Substitutions in a nanobody designed against an alphaproteobacterial histidine kinase

The target is a histidine kinase from Alphaproteobacteria, possibly just one domain of it: MIDWARIAELQQDIGAEDFAELTALFLEEVEGVLDTLSDTARPEALAEQFHFLKGSALNIGFRRLAELCALAEHVAISGQPCGAPIARLRKAYAESKALFLSSEGRRALAG

The starting nanobody, numbered sequentially along the chain rather than by an antibody scheme: QVQLQESGGGLVQAGDSLRLSCTTSGSTRLILSHGWFRQAPGEEREFGASITSDGRTDYADSVKGRFTISRDNAKNTVYLQMNSLKAEDTAVYYCAAGMVGGLRSSDEYPYWGQGTQVTVSS

Modelled complex:
Amino acid sequence: MIDWARIAELQQDIGAEDFAELTALFLEEVEGVLDTLSDTARPEALAEQFHFLKGSALNIGFRRLAELCALAEHVAISGQPCGAPIARLRKAYAESKALFLSSEGRRALAG
Amino acid sequence: QVQLQESGGGLVQAGDSLRLSCTTSGSTRLILSHGWFRQAPGEEREFGASITSDGRTDYADSVKGRFTISRDNAKNTVYLQMNSLKAEDTAVYYCAAGMVGGLRSSDEYPYWGQGTQVTVSS
Repeated sequence: MIDWARIAELQQDIGAEDFAELTALFLEEVEGVLDTLSDTARPEALAEQFHFLKGSALNIGFRRLAELCALAEHVAISGQPCGAPIARLRKAYAESKALFLSSEGRRALAG
Repeated sequence: QVQLQESGGGLVQAGDSLRLSCTTSGSTRLILSHGWFRQAPGEEREFGASITSDGRTDYADSVKGRFTISRDNAKNTVYLQMNSLKAEDTAVYYCAAGMVGGLRSSDEYPYWGQGTQVTVSS
């Protein structure tokens, strides 16, 4: 689900003081795109959105979300319906965010 | 939101130089690295160069020694100085950005510009 080693590297690169603020801002950007996903959008637009979400997930260490976004991008490029892919990646995002914000996540990063 | 805009592309002759610019606007604090990628017709997007916010650089072997990536933090702009251009350098050049830097994979950059055409005639 989560790549905690990647998250720890990100915290070291950003600095502990800024980590919470910058990751919150980053997740707001991700949520903005997630909220606009529509299975009636053009395949090219969906593919661009899934590519953004994939890169974002890799940056923040949401490993499962990144896998699902890669699959969704392939589905969109192939011209296939994206409703189920969208639903799956929205659910994976919610689960990943909850784990990221959990007390277990905070303990792992506080180190 | 983060937006990237490339500029500086054009038509030049082999041996000439060009400088590309990539200006970042919006939530610029989210950006810890930039990369330049290029794509010739019918080919996959290829890594060219990258620079991190702390100034670490990386170059593809095909451009090393001819291209220089640099940054101006006050202008939120990254530059690609391209010298000794060859016909093989003809491509659309894309700027990319993300929170994690120094990587060569386009998959790891969430933010992209629309591209600028560079054409090198012999």

Every structure and outcome here is a computed prediction, and none rests on a binding measurement.

1. Carrying Pro110 to Asn in the nanobody's CDR3, the modelled complex appeared far less stable than that of the current lead, which at this point was the starting design. Pro110 had rested against the target's Phe52, Gly55, Ser56 and Asn59, a helical stretch where the small glycine and serine probably leave room for a compact ring. With Asn, the nanobody could not be placed on the target reliably, so there were no new contacts to interpret. Proline both supplies a nonpolar surface and restricts the backbone, and a flexible, polar Asn plausibly gave up both advantages.

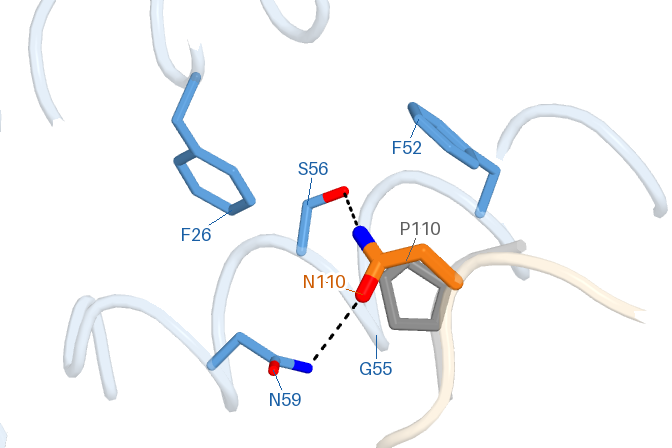
Pro110 to Asn near the target's Phe26, Phe52, Gly55, Ser56 and Asn59, with the old side chain in gray, the new one in orange and target residues in blue. Only one of the repeated predictions is pictured each time, with dashes for its possible hydrogen bonds; some don't hold up in repeat predictions, and the text doesn't count them.

2. So here was the deal with the Pro110 to Thr variant: it was predicted to bind the target far worse than the current lead. The ring's contacts with the target's Phe52, Gly55, Ser56 and Asn59 gave way to an uncertain binding arrangement. Thr is close to proline in size, and its branched side chain limits backbone motion somewhat. Its failure suggested that roughly matching the volume was not enough.

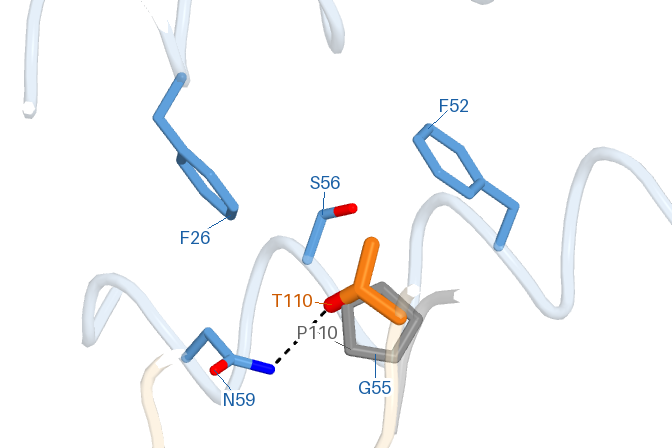
Pro110 to Thr, shown with the target's Phe26, Phe52, Gly55, Ser56 and Asn59.

3. Given Pro110 to Tyr, the variant was expected to fall far short of the current lead in binding the target. An aromatic ring might seem a natural partner for the target's Phe52, but no trustworthy model of the complex emerged. Tyr is much larger than proline and may not have fitted the space over the target's Gly55 and Ser56. It also shared a simpler shortcoming with Asn and Thr, since none of them ties its side chain back into the backbone.

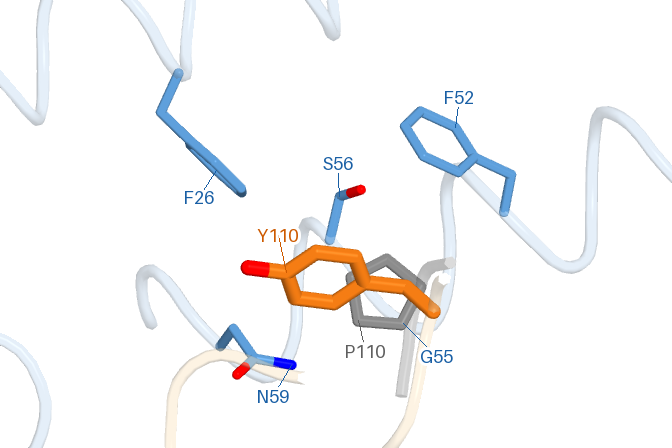
Pro110 to Tyr beside the target's Phe26, Phe52, Gly55, Ser56 and Asn59.

4. With Ser106 to Thr in CDR3, the predicted complex appeared about as stable as that of the current lead. Ser106 only grazed the target's His51, and Thr did the same. The substitution kept the hydroxyl and added a methyl group, which apparently found little to touch or disturb at the edge of the interface. With no gain to show for it, Thr was not carried forward.

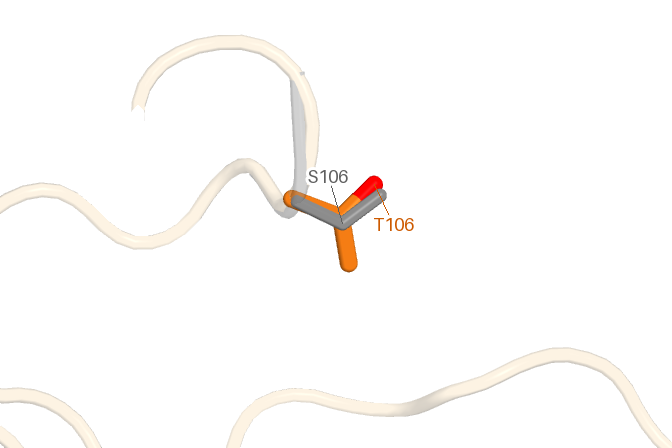
Ser106 to Thr, with no target residue near enough to be drawn.

5. The Asp107 to Asn variant, also in CDR3, was predicted to bind the target worse than the current lead. Asp107 had lain against the target's Lys54 and formed a salt bridge with it, whereas Asn made only glancing contact with the target's His51, Lys54, Gly55 and Leu58. Asp and Asn have nearly the same shape, which made this a fairly clean test of charge. The likely lesson was that Lys54 needed a negative partner, and that a neutral amide could not hold it as well.

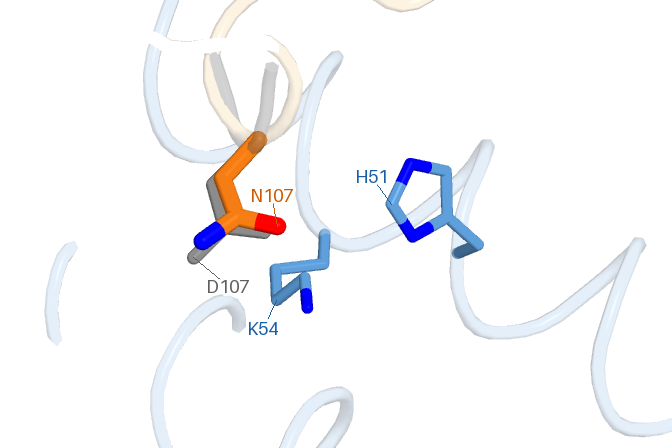
Asp107 to Asn, shown with the target's His51 and Lys54.

6. Given Pro110 to Leu, the variant was expected to trail the current lead by a wide margin in binding. Proline's fit against the target's stretch from Phe52 to Asn59 was again replaced by a placement too uncertain to read. Had the position needed only a nonpolar side chain, Leu would have been a reasonable replacement. The result pointed instead toward the ring's particular shape or its hold on the loop.

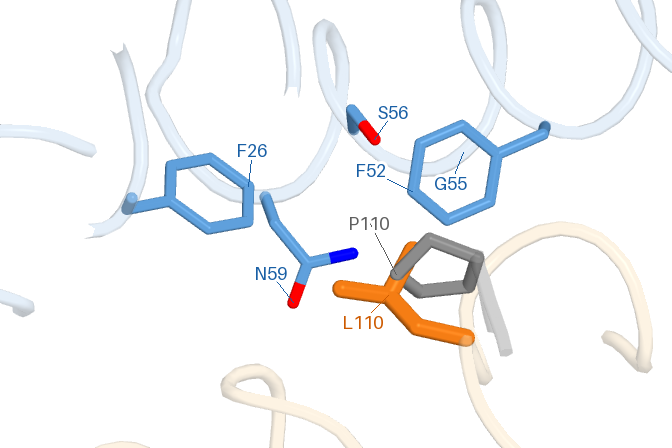
Pro110 to Leu near the target's Phe26, Phe52, Gly55, Ser56 and Asn59.

7. Carrying Leu30 to Ile in CDR1, the modelled complex appeared more stable than that of the current lead. Leu30 had touched the target's Leu22, Leu25, Phe26 and Glu29, while Ile concentrated on Leu25 and Phe26. The two side chains are equal in size and both hydrophobic, but Ile branches closer to the backbone. That shape may have suited this nonpolar helix face better, or steadied the loop, although the contacts alone did not explain the gain. Touching more target residues was evidently not the same as fitting well. Ile30 was kept, and this candidate became the current lead.

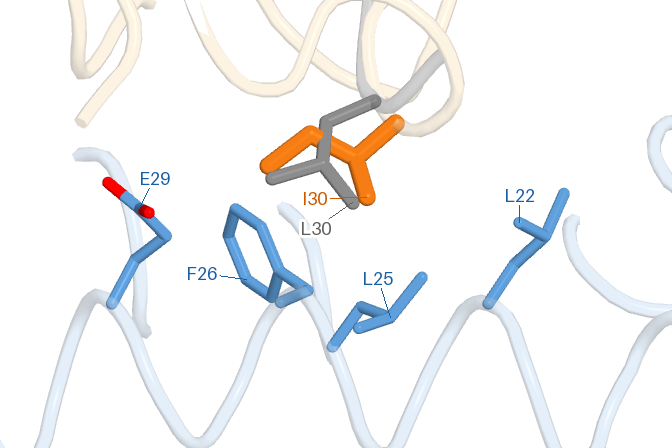
Leu30 to Ile, shown with the target's Leu22, Leu25, Phe26 and Glu29.

8. Here was the deal with Arg29 to Tyr in CDR1: the variant was predicted to bind worse than the current lead, which now contained Ile30. The nanobody's Arg29 had formed a salt bridge with the target's Glu21 and leaned against its Leu22. Tyr lost both interactions and met the target's Leu25 instead. Arginine suits a spot where acidic and greasy residues sit side by side, because it has a charged tip on a long hydrocarbon stem. The new contact with Leu25 apparently did not make up for losing that combination.

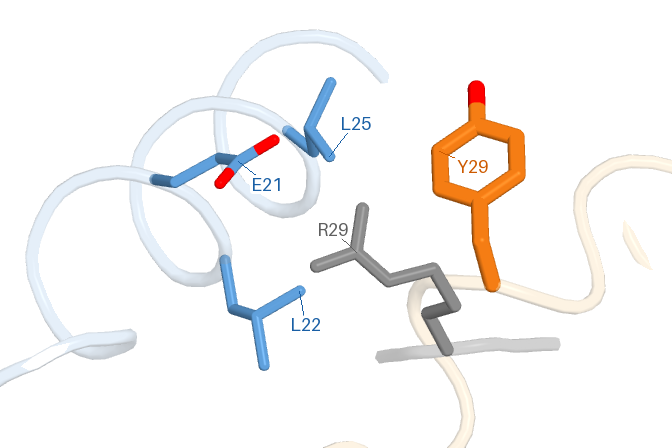
Arg29 to Tyr beside the target's Glu21, Leu22 and Leu25.

9. Given Asp107 to Trp, the variant was expected to fall well below the current lead in binding, a large loss. The salt bridge and close contact with the target's Lys54 disappeared, and Trp settled against the target's Leu58. The nanobody's neighbouring Glu108 also lost its own contact with Leu58. Like Asn, Trp removed the negative charge, but its bulk may additionally have displaced its neighbour. That would account for this being the more damaging of the two substitutions.

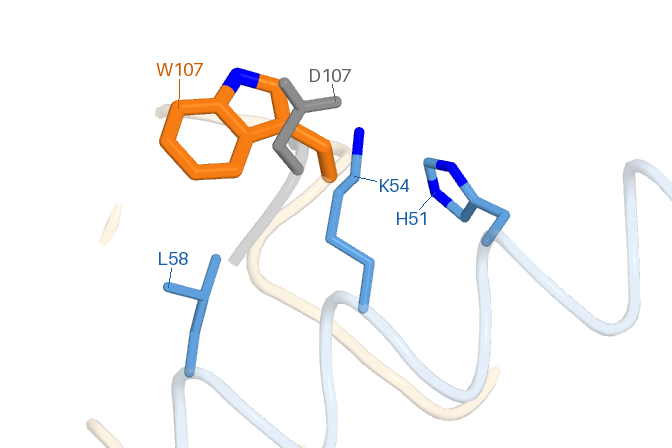
Asp107 to Trp, shown with the target's His51, Lys54 and Leu58.

10. With Pro110 to Ala, the predicted complex appeared far less stable than that of the current lead. Where proline had sat against the target's Phe52, Gly55, Ser56 and Asn59, Ala yielded no dependable binding geometry. This was informative because Ala is small and nonpolar, so neither crowding nor a buried polar group was a likely cause. Losing the ring itself was the simplest explanation covering all the replacements so far.

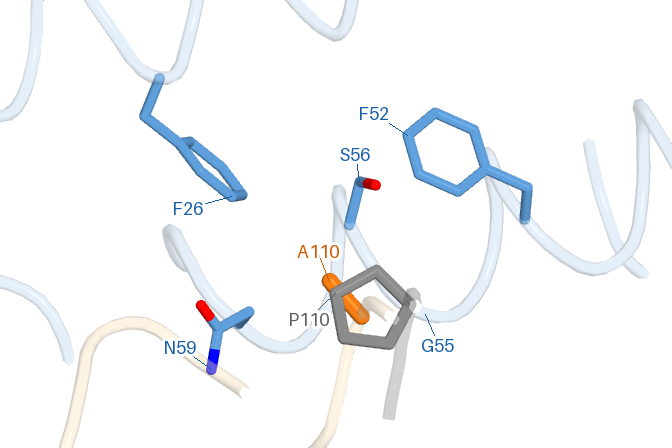
Pro110 to Ala near the target's Phe26, Phe52, Gly55, Ser56 and Asn59.

11. The Pro110 to Asn variant, this time built on the lead containing Ile30, was predicted to bind far worse than that lead. As in the first candidate, proline's contacts along the target's helix gave way to a complex that could not be modelled with confidence. The improvement in CDR1 evidently had not made the CDR3 proline dispensable.

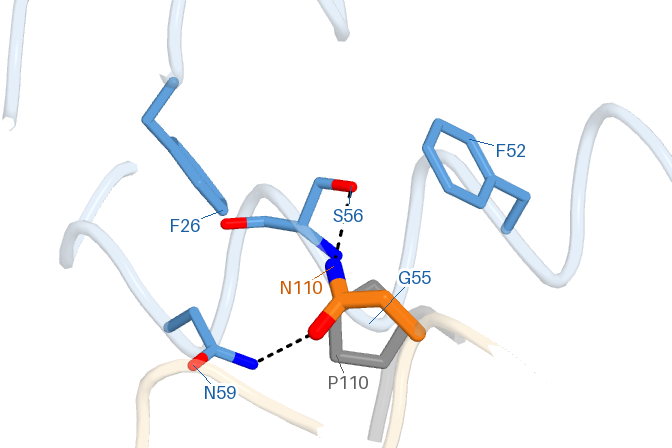
Pro110 to Asn, shown with the target's Phe26, Phe52, Gly55, Ser56 and Asn59.

12. Given Gly98 to Met in CDR3, the variant was expected to fall short of the current lead in binding the target. Gly98 had only brushed the target's Asn59, whereas Met pressed against it. Elsewhere, the nanobody's Met99 gained contact with the target's Leu22, and its Tyr111 with the target's Phe26. These added contacts did not explain the poorer outcome. Glycine permits backbone angles and close approaches that other residues find difficult, so Met may have strained the loop. It may also have crowded Asn59, which hydrogen-bonded to the backbone of nearby CDR3 residues.

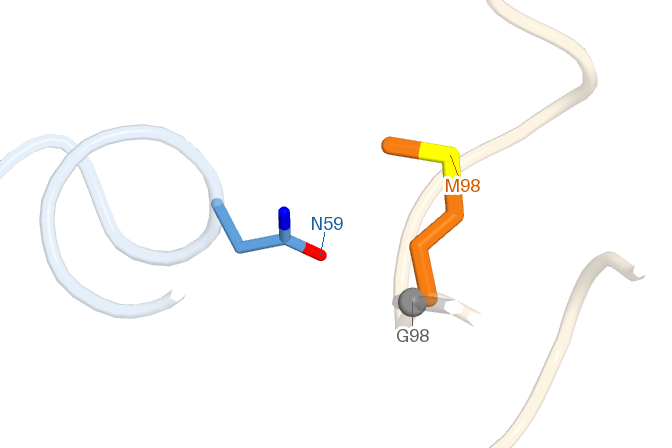
Gly98 to Met beside the target's Asn59.

13. Carrying Ser27 to Thr in CDR1, the modelled complex appeared more stable than that of the current lead. Ser27 had made a hydrogen bond to the target's Glu29, and Thr exchanged this for contact with the target's Leu25. An exposed hydrogen bond competes with water and often contributes little, so covering more of Leu25 with the added methyl group may have been the better trade. The same chemical change had made no clear difference at position 106, where the target was scarcely within reach. Thr27 joined Ile30 in the current lead.

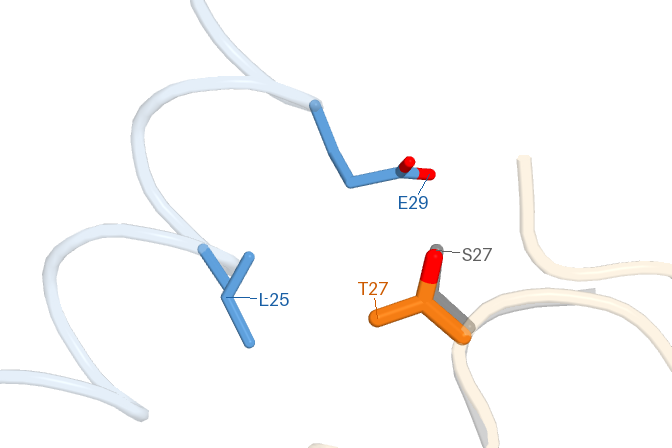
Ser27 to Thr, shown with the target's Leu25 and Glu29.

14. So here was the deal with the Pro110 to Asp variant: its predicted binding was far worse than that of the current lead. No reliable arrangement replaced the one in which proline met the target's Phe52, Gly55, Ser56 and Asn59. Burying a carboxylate beside a phenylalanine would be costly, but neutral replacements had also failed badly. The missing ring therefore remained the likelier common cause.

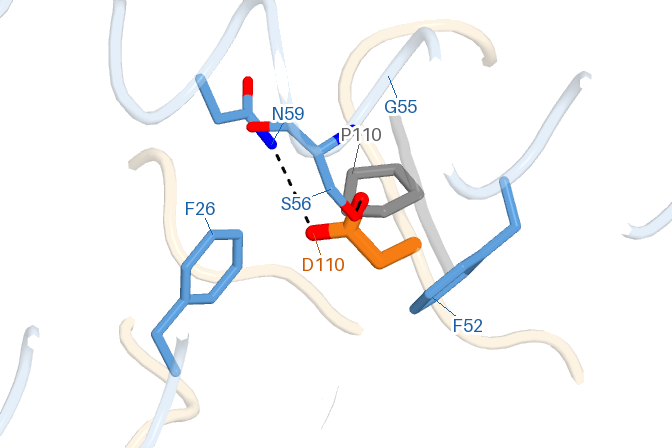
Pro110 to Asp near the target's Phe26, Phe52, Gly55, Ser56 and Asn59.

15. Given Tyr111 to His in CDR3, the variant was expected to bind less well than the current lead. In that lead, Tyr111 lay against the target's Phe52 and also made a hydrogen bond to the target's Glu29, a bond absent from the starting model. His preserved the contact with Phe52 but lost the hydrogen bond. Its shorter side chain probably could not span both partners as tyrosine's ring and hydroxyl had.

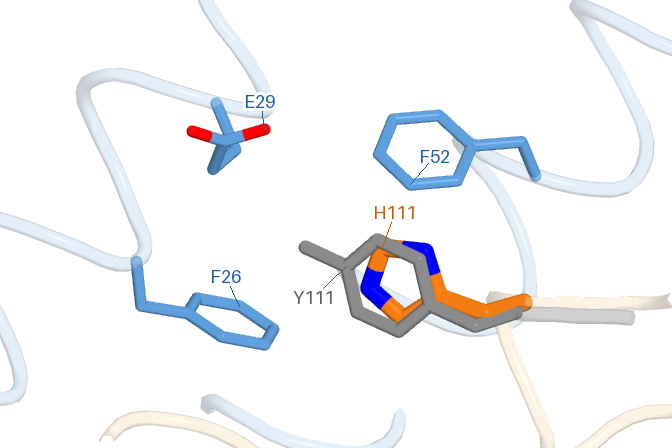
Tyr111 to His, shown with the target's Phe26, Glu29 and Phe52.

16. With Tyr111 to Thr, the predicted complex appeared less stable than that of the current lead. Thr made no hydrogen bond to the target's Glu29 and scarcely reached its Phe52. The nanobody's Val2 also lost a backbone hydrogen bond to Glu29, while Ile30 gained contact with that residue. Thr offered a hydroxyl without the reach, and His had offered a ring without the hydroxyl. Together they suggested that this position benefited from having both.

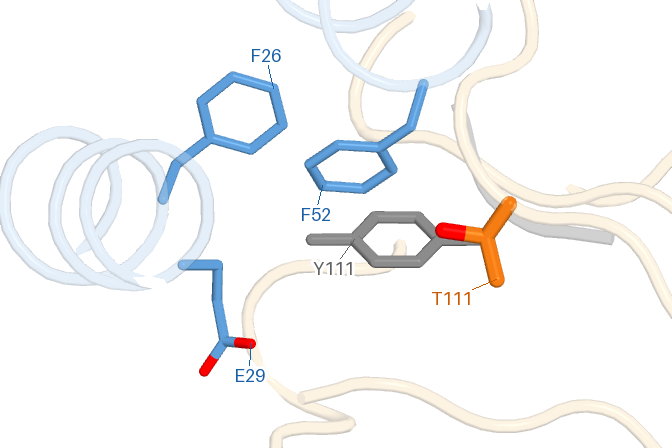
Tyr111 to Thr beside the target's Phe26, Glu29 and Phe52.

The best design overall was candidate 13, which combined Leu30 to Ile with Ser27 to Thr. It was predicted to bind far better than the starting nanobody, although its modelled interface carried only moderate confidence.

Final sequence: QVQLQESGGGLVQAGDSLRLSCTTSGTTRIILSHGWFRQAPGEEREFGASITSDGRTDYADSVKGRFTISRDNAKNTVYLQMNSLKAEDTAVYYCAAGMVGGLRSSDEYPYWGQGTQVTVSS

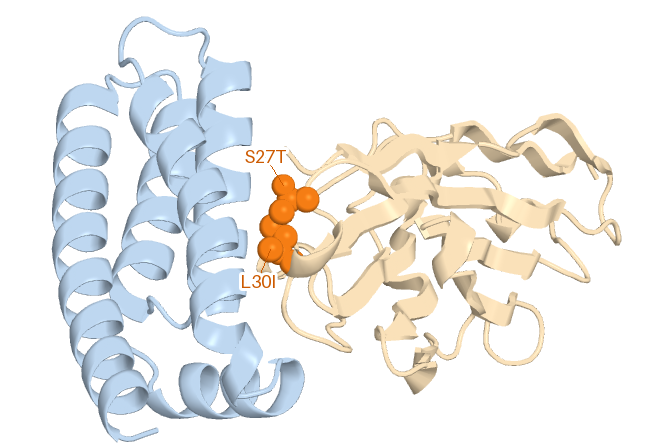
The whole final complex, with the target in pale blue, the nanobody in pale orange and the side chains that differ from the start as orange spheres.

For a binder to this target, the predictions favored a CDR3 that kept Pro110 against the target's Phe52, Gly55, Ser56 and Asn59. Every replacement tried there did far worse, whether small, large, polar or greasy. They also favored Tyr111 linking the target's Phe52 and Glu29, and complementary charges, with Asp107 facing the target's Lys54 and Arg29 facing its Glu21. The gains came in CDR1, from side chains branched close to the backbone: Thr27 on the target's Leu25, and Ile30 on its Leu25 and Phe26.

Other contacts in the final model went untested by substitution. The nanobody's Leu32 touched the target's Ile14, and Met99 covered the target's Leu10, Ile14 and Phe26. Backbone hydrogen bonds joined the nanobody's Met99, Val100 and Glu108 to the target's Asn59, and its Gln1 and Val2 to the target's Glu29.

Position 106 accepted either Ser or Thr. The predictions argued against replacing Pro110, shortening Tyr111, trading either salt bridge for a neutral side chain, or adding bulk at Gly98, even when a substitution appeared to create more contact.